# Reviewing an antibody Fv against a Steroidobacteraceae ACT domain

The starting design is an antibody Fv that has no well-defined modelled position on its target, an ACT domain-containing protein from Steroidobacteraceae. The target sequence may cover just one domain.

Target: MQVGNAAALRLKAVVEADPGALVRVLQFFQARNLIPRSVASERLGDEYLQIQIELDPTELADDGFRIVVSKINELPIVLAAVACD

Starting design: VH: EVQLQESGPSLVKPSQTLSLTCSVTGDSVKKNVWSWIRKFPGNKLEYMGYIGSEIFQKYHPSLKSRISITRDTSKNQYYLQLNSVTTEDTATYYCARPGLSYWGQGTSVTVSS VL: DIVLTQSPATLSVTPGDSVSLSCRASQSVRNYLHWYQQKSHESPRLLIKYASTLHSGIPSRFSGSGSGTDFTLSINSVETEDFGMYFCQQHYDKVVTFGGGTKLEIK

Here is the predicted structure of the unmutated complex.
């Protein structure tokens, strides 16, 4: 049971700055009928895009979230993706 | 402008640990992804791994058991440790920034008795 | 690992010649292929990114083409400072790999 201390599910990723990169990452949430609590992206130089995504912890079990992070991390355009506190 | 400079020993004995430092100026080690690459005799390049933060680290599978890449953001440096070296680790070692658009000058390391 | 095979291993030319260097991948890397130059006693220098995009500050006599598995670096009218090693590099499958290199040398 989740109680009031904002234990949000957080994903942080660094991906190549490709026009479709953000969409490709977001498609994992679309496929699961999830609406992220927040999505932030920021250019990192000319080469990379830094992405942060927060979800409500009630929308996806912890092991399901880790599976999504793992699948995102396997995309060719993704340098790194990790679950964060 | 971004500059990277490798430093460390040029000669290491087999079974010892190779330790190298990359000093970065013109950019923040905290805010980027940083790599180590080596070039063997015969011009073969090998990507060794990277660090982006304490939670963003990845190593070449063949080195995974022996390699550690760390950083010290207060000194704006990052480091390579390669344990249990053999003569096959003789190479020129480079540090590089993401996208491999900036490379250090390289430091030659010989592993020999 | 994705293997990148560069050919020829050595290419001997006279300044002013135009040349093409090949890089072939063992499986598709789409356009996630990059070209580097390394002159004697220097660090590698990025020339071309994403198969065909000229990196800032690189002379326009360099160009890149290809996608998938077959890639070409072209140099129109080779200059004396162009001699050295040329490497391709891919990062499509997370295990970054380099080609074996092509040495461009004066005939």

All structures and effects on binding are computed, resting on a prediction model's assessment of the interface rather than on measurement. Numbering runs sequentially along each chain. Binder residues are marked VH or VL, and all others belong to the target.

## 1. VL Y92W

VL Y92W is predicted to destabilize the complex. Neither tyrosine nor the larger tryptophan in CDR-L3 yields a reliable placement, so contacts cannot explain the decline. VL Tyr92 stays.

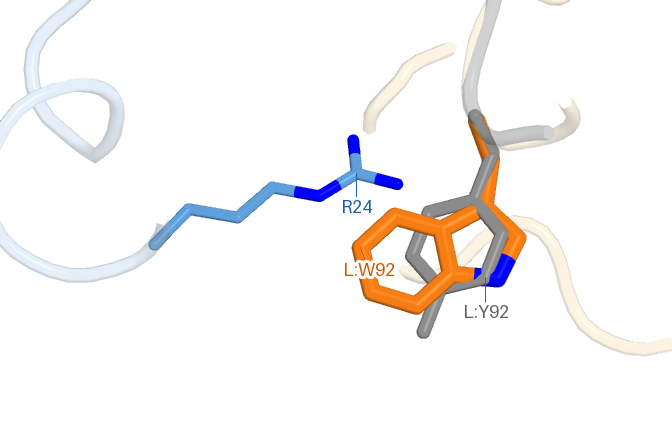
VL Y92W near target Arg24, with the old binder laid onto the new pose, the old side chain gray, the new one orange and the target blue. Dashes in these pictures mark polar contacts in a single prediction; some don't hold up in repeat predictions, and the text doesn't count them.

## 2. VH N32W + Y50V

VH N32W + Y50V is inferior to the starting design by the score. The mutant adds an aromatic ring to CDR-H1 and removes one from CDR-H2, but its position remains uncertain. Neither edit can be singled out, and both are dropped.

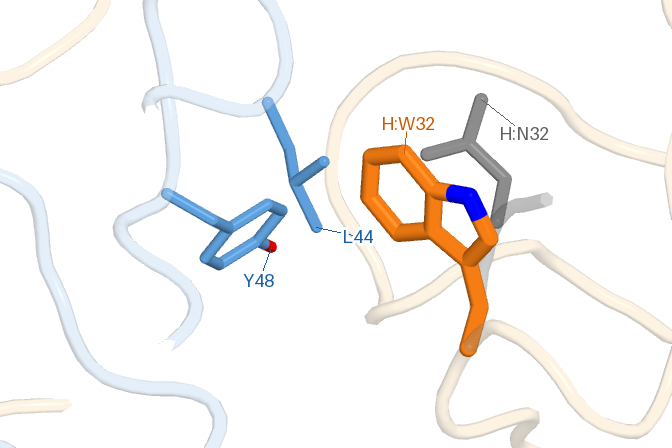
VH N32W with target Leu44 and Tyr48.

## 3. VH S53D

VH S53D is predicted to boost binding. The Fv now settles into a defined position, with VH Asp53 in CDR-H2 forming a salt bridge to Lys12 on a target strand. Serine has no charge to offer that lysine, so the new pair plausibly anchors the loop. This mutant becomes the best design so far.

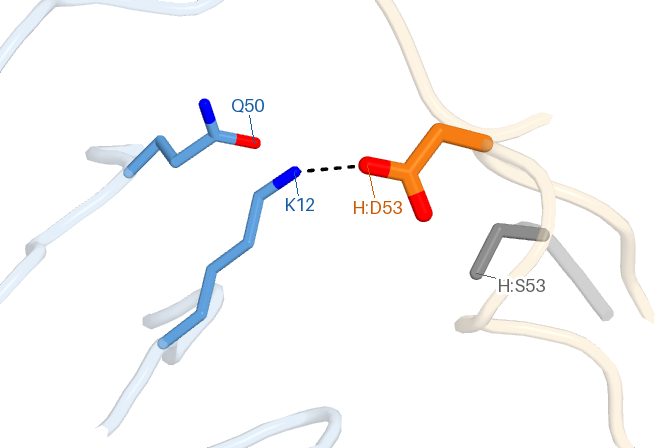
VH S53D with target Lys12 and Gln50.

## 4. VH P98G + S101T

Together, VH P98G + S101T are predicted to stabilize the complex. In CDR-H3, VH Pro98 rests against target Tyr48, whereas glycine makes a backbone hydrogen bond to it. VH Ser101 has no consistent partner, but threonine both hydrogen-bonds to and packs against Glu47 in a target loop. VH Val33 also gains contact with Tyr48.

A freer backbone and threonine's extra methyl group may both improve the fit, though their shares cannot be separated. Both edits carry forward.

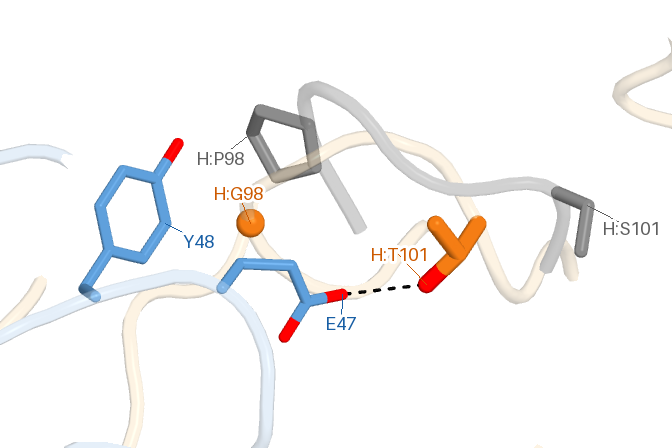
VH P98G + S101T with target Glu47 and Tyr48.

## 5. VH G99Q

With VH G99Q, the mutant is superior by the score. Glycine at this CDR-H3 position only grazes target Glu47 and Tyr48. Glutamine packs against both and against Glu16, and forms hydrogen bonds with Glu47 involving each residue's backbone.

These gains apparently outweigh losing the VH Arg97 salt bridge to Glu47 and the VH Ile55 contact with Val82. The edit joins the best design so far.

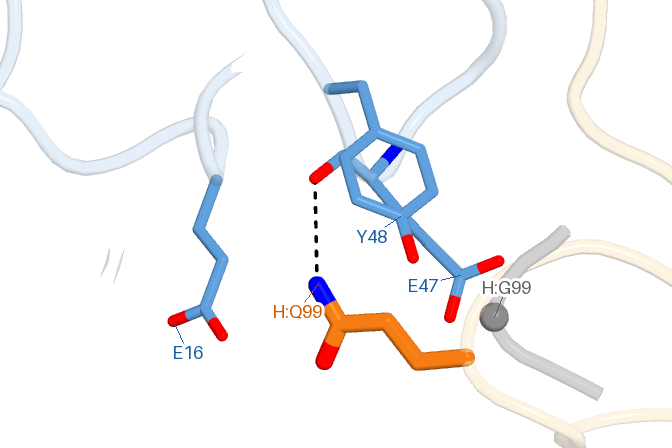
VH G99Q with target Glu16, Glu47 and Tyr48.

## 6. VH T101H

VH T101H is predicted to diminish binding. Histidine keeps both the hydrogen bond and the packing with target Glu47, so the contacts leave the decline unexplained. Its ring may simply fit less comfortably than compact threonine, which is retained.

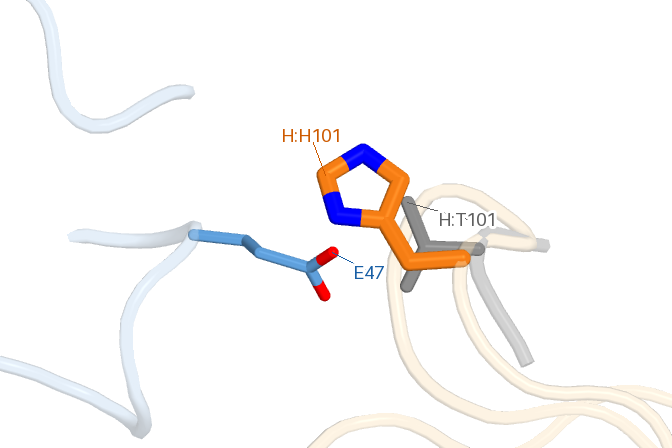
VH T101H beside target Glu47.

## 7. VH F56I + VL H91S

Binding is predicted to get a boost from VH F56I + VL H91S. In CDR-H2, isoleucine keeps phenylalanine's contacts with target Lys12, Val14, Ala80 and Val82, losing only Ala13, while VH Ile55 regains Val82. In CDR-L3, serine gives up histidine's hydrogen bond to Glu16 and just brushes that residue and Pro76. VH Gln99 also stops packing against Glu16.

Smaller side chains may let CDR-H2 sit better on this largely hydrophobic strand surface, but neither edit is tested alone. Both are adopted.

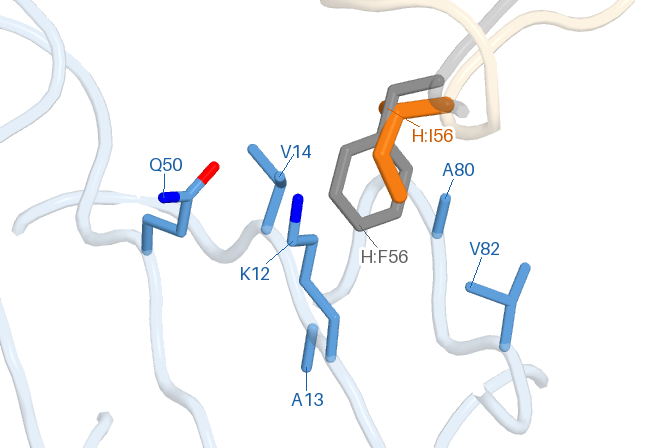
VH F56I with target Lys12, Ala13, Val14, Gln50, Ala80 and Val82.

## 8. VH I56E + VL K94H

VH I56E + VL K94H is predicted to destabilize the complex severely, and the Fv no longer has a dependable placement. The first edit puts a charge where isoleucine covers target Val14, Ala80 and Val82. The second replaces a CDR-L3 lysine that hydrogen-bonds to the backbone of Asn73, Leu75 and Val78, just at and beyond a target helix.

Burying a carboxylate is costly, and histidine lacks lysine's reach and three-way donor capacity. Either could account for the loss, and neither edit is kept.

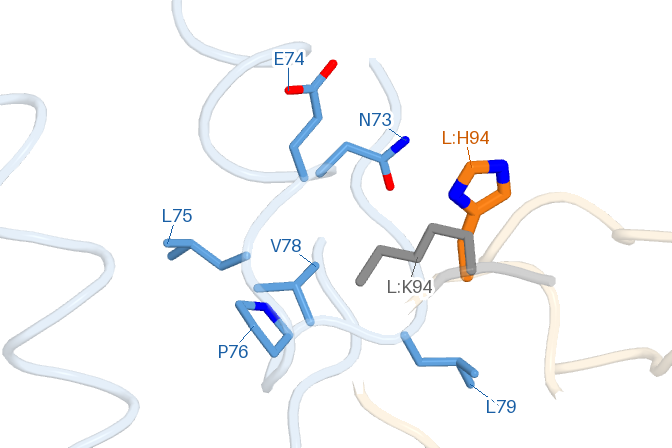
VL K94H with target Asn73 through Pro76, Val78 and Leu79, the mutant laid onto the earlier design's pose.

## 9. VH Y50R

By the score, VH Y50R is inferior to the best design so far. Tyrosine in CDR-H2 packs against target Leu79 and hydrogen-bonds to its backbone, while arginine keeps only the packing.

The loop's other contacts shift too. VH Asp53 gains a hydrogen bond to Gln50, VH Glu54 a salt bridge to Lys12, and VH Ile55 a contact with Ala13, but VH Ile56 loses Lys12, Ala80 and Val82. The new contacts seem not to repay the lost bond and hydrophobic coverage, so VH Tyr50 stays.

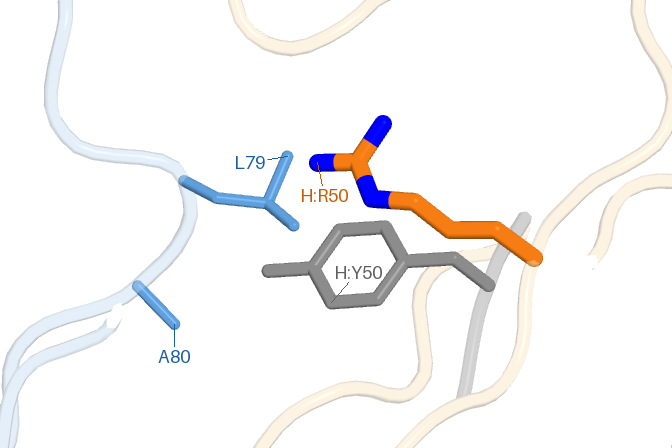
VH Y50R with target Leu79 and Ala80.

## 10. VH K30S

VH K30S leaves predicted binding essentially unchanged. Both side chains at this CDR-H1 position make only glancing contact with target Leu44, suggesting that length and charge matter little here. The edit is not adopted.

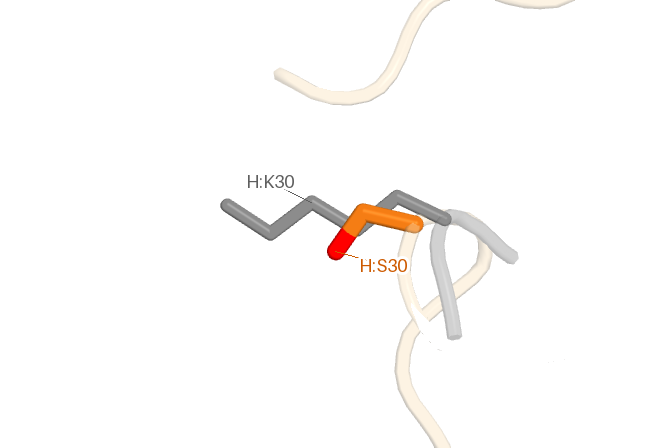
VH K30S, with no target residue close enough to be drawn.

## 11. VH G98L

VH G98L is predicted to diminish binding sharply. By this stage, VH Gly98 only skims target Glu47 and Tyr48, yet leucine in its place leaves the Fv without a settled position. CDR-H3 probably needs the room or backbone freedom that glycine provides, consistent with the earlier gain when proline was replaced. Glycine remains.

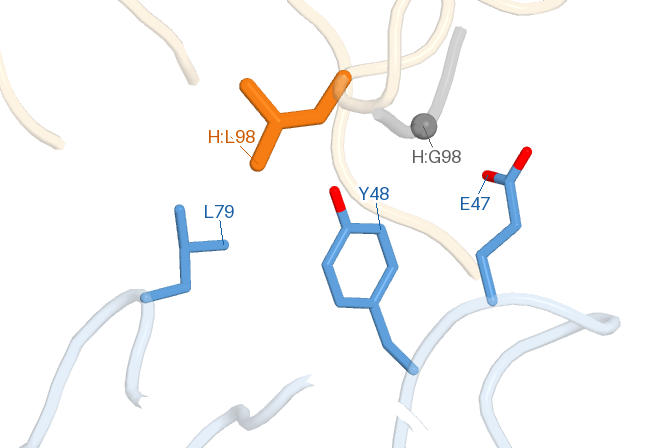
VH G98L with target Glu47, Tyr48 and Leu79.

## 12. VH I56F + Q99R

The pair VH I56F + Q99R is predicted to destabilize the complex. Phenylalanine recovers target Ala13, while VH Ile55 again loses Val82. Arginine adds salt bridges to Glu16 and Glu47 and packs against Glu16, but loses glutamine's hydrogen bond to the Glu47 backbone.

The added charge pairs therefore do not secure an improvement. The cost could lie in the returning ring, the arginine or both, and both edits are dropped.

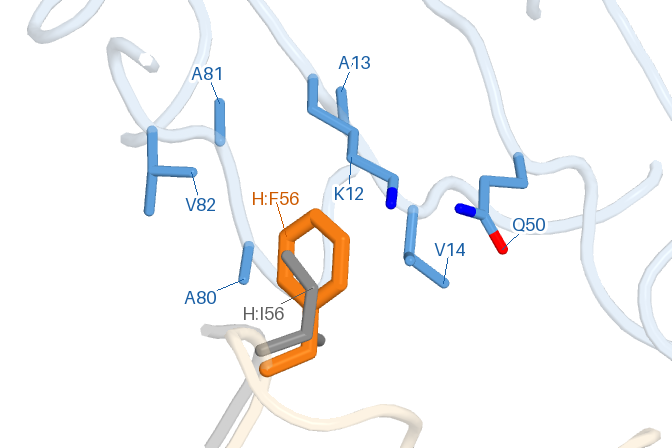
VH I56F with target Lys12, Ala13, Val14, Gln50 and Ala80 through Val82.

## 13. VL K49R

VL K49R scores about level with the best design so far. The framework lysine forms a salt bridge with target Glu47, whereas arginine finds no lasting partner. That bridge may contribute little, perhaps because CDR-H3 already holds Glu47. The lysine is retained.

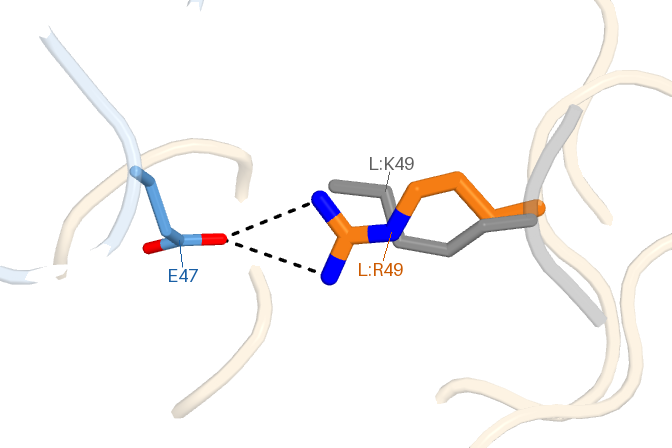
VL K49R beside target Glu47.

## 14. VH G52V

VH G52V is predicted to stabilize the complex. Glycine at this CDR-H2 position has no regular target contact, while valine packs against Val14. VH Ile56 gives up Val14, and VH Ile55 loses its packing on Lys12 and Val82. A small branched side chain seems to cover Val14 well enough to outweigh these losses. The edit carries forward.

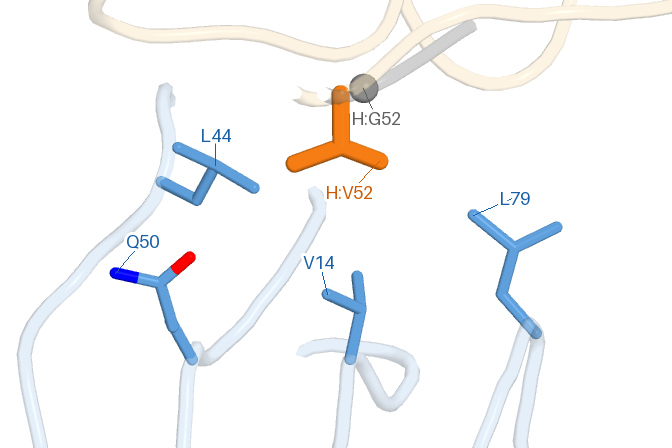
VH G52V with target Val14, Leu44, Gln50 and Leu79.

## 15. VH I55E + Q57L

VH I55E + Q57L has no clear effect on predicted binding. In CDR-H2, glutamate replaces isoleucine's marginal contacts with salt bridges to target Arg10 and Lys12 and packing against Cys84. Position 57 stays out of steady contact, and VH Ile56 trades Ala80 for Val14. Salt bridges at the interface edge may barely repay the cost of displacing water, although the glutamate is not tested alone. Neither edit is kept.

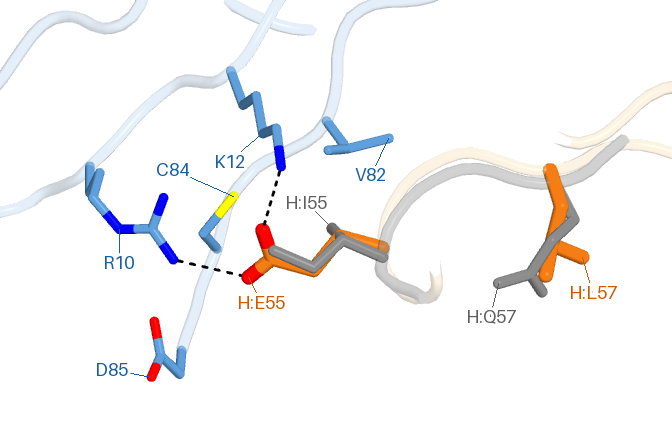
VH I55E + Q57L with target Arg10, Lys12, Val82, Cys84 and Asp85.

## What the predictions favor

The best design overall is mutant 14, carrying VH G52V + S53D + F56I + P98G + G99Q + S101T and VL H91S. It is far superior to the start by the score, and its interface is modelled with confidence.

Final design: VH: EVQLQESGPSLVKPSQTLSLTCSVTGDSVKKNVWSWIRKFPGNKLEYMGYIVDEIIQKYHPSLKSRISITRDTSKNQYYLQLNSVTTEDTATYYCARGQLTYWGQGTSVTVSS VL: DIVLTQSPATLSVTPGDSVSLSCRASQSVRNYLHWYQQKSHESPRLLIKYASTLHSGIPSRFSGSGSGTDFTLSINSVETEDFGMYFCQQSYDKVVTFGGGTKLEIK

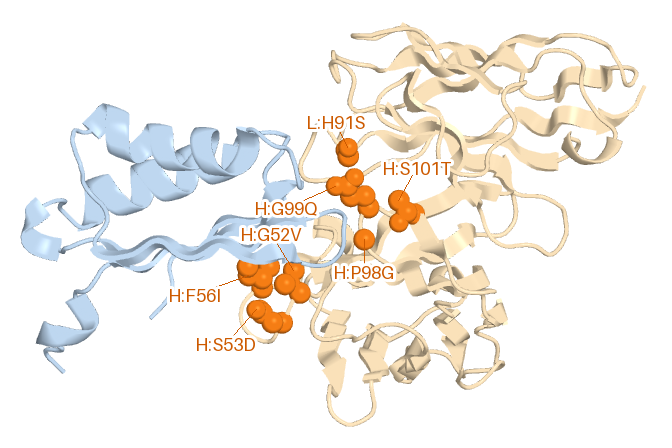
The whole final complex, with the target pale blue, the binder pale orange and side chains that differ from the start as orange spheres.

On the target's strands, the predictions favor an acid at VH 53 to pair with Lys12, and branched hydrophobic side chains at VH 52 and 56 to cover Val14, Ala80 and Val82. Tyrosine at VH 50 engages both the side chain and backbone of Leu79, while VH Val33 packs against Leu79 and Tyr48.

Around target Glu47 and Tyr48, they favor glycine at VH 98 and neutral hydrogen-bonding side chains, glutamine at VH 99 and threonine at VH 101. VH Lys31 adds a backbone-to-backbone bond with Gly45. In the light chain, VL Tyr50 hydrogen-bonds to Glu16, VL Tyr32 and Tyr92 cover Pro76, and VL Lys94 reaches the backbone of Asn73, Leu75 and Val78.

The predictions argue against bulk at VH 98, histidine at VH 101, arginine at VH 50, and combining an acid at VH 56 with the loss of VL Lys94. Beyond the VH Asp53 anchor, extra salt bridges bring no evident gain, so close packing and hydrogen bonds to the target's backbone look like the better priorities.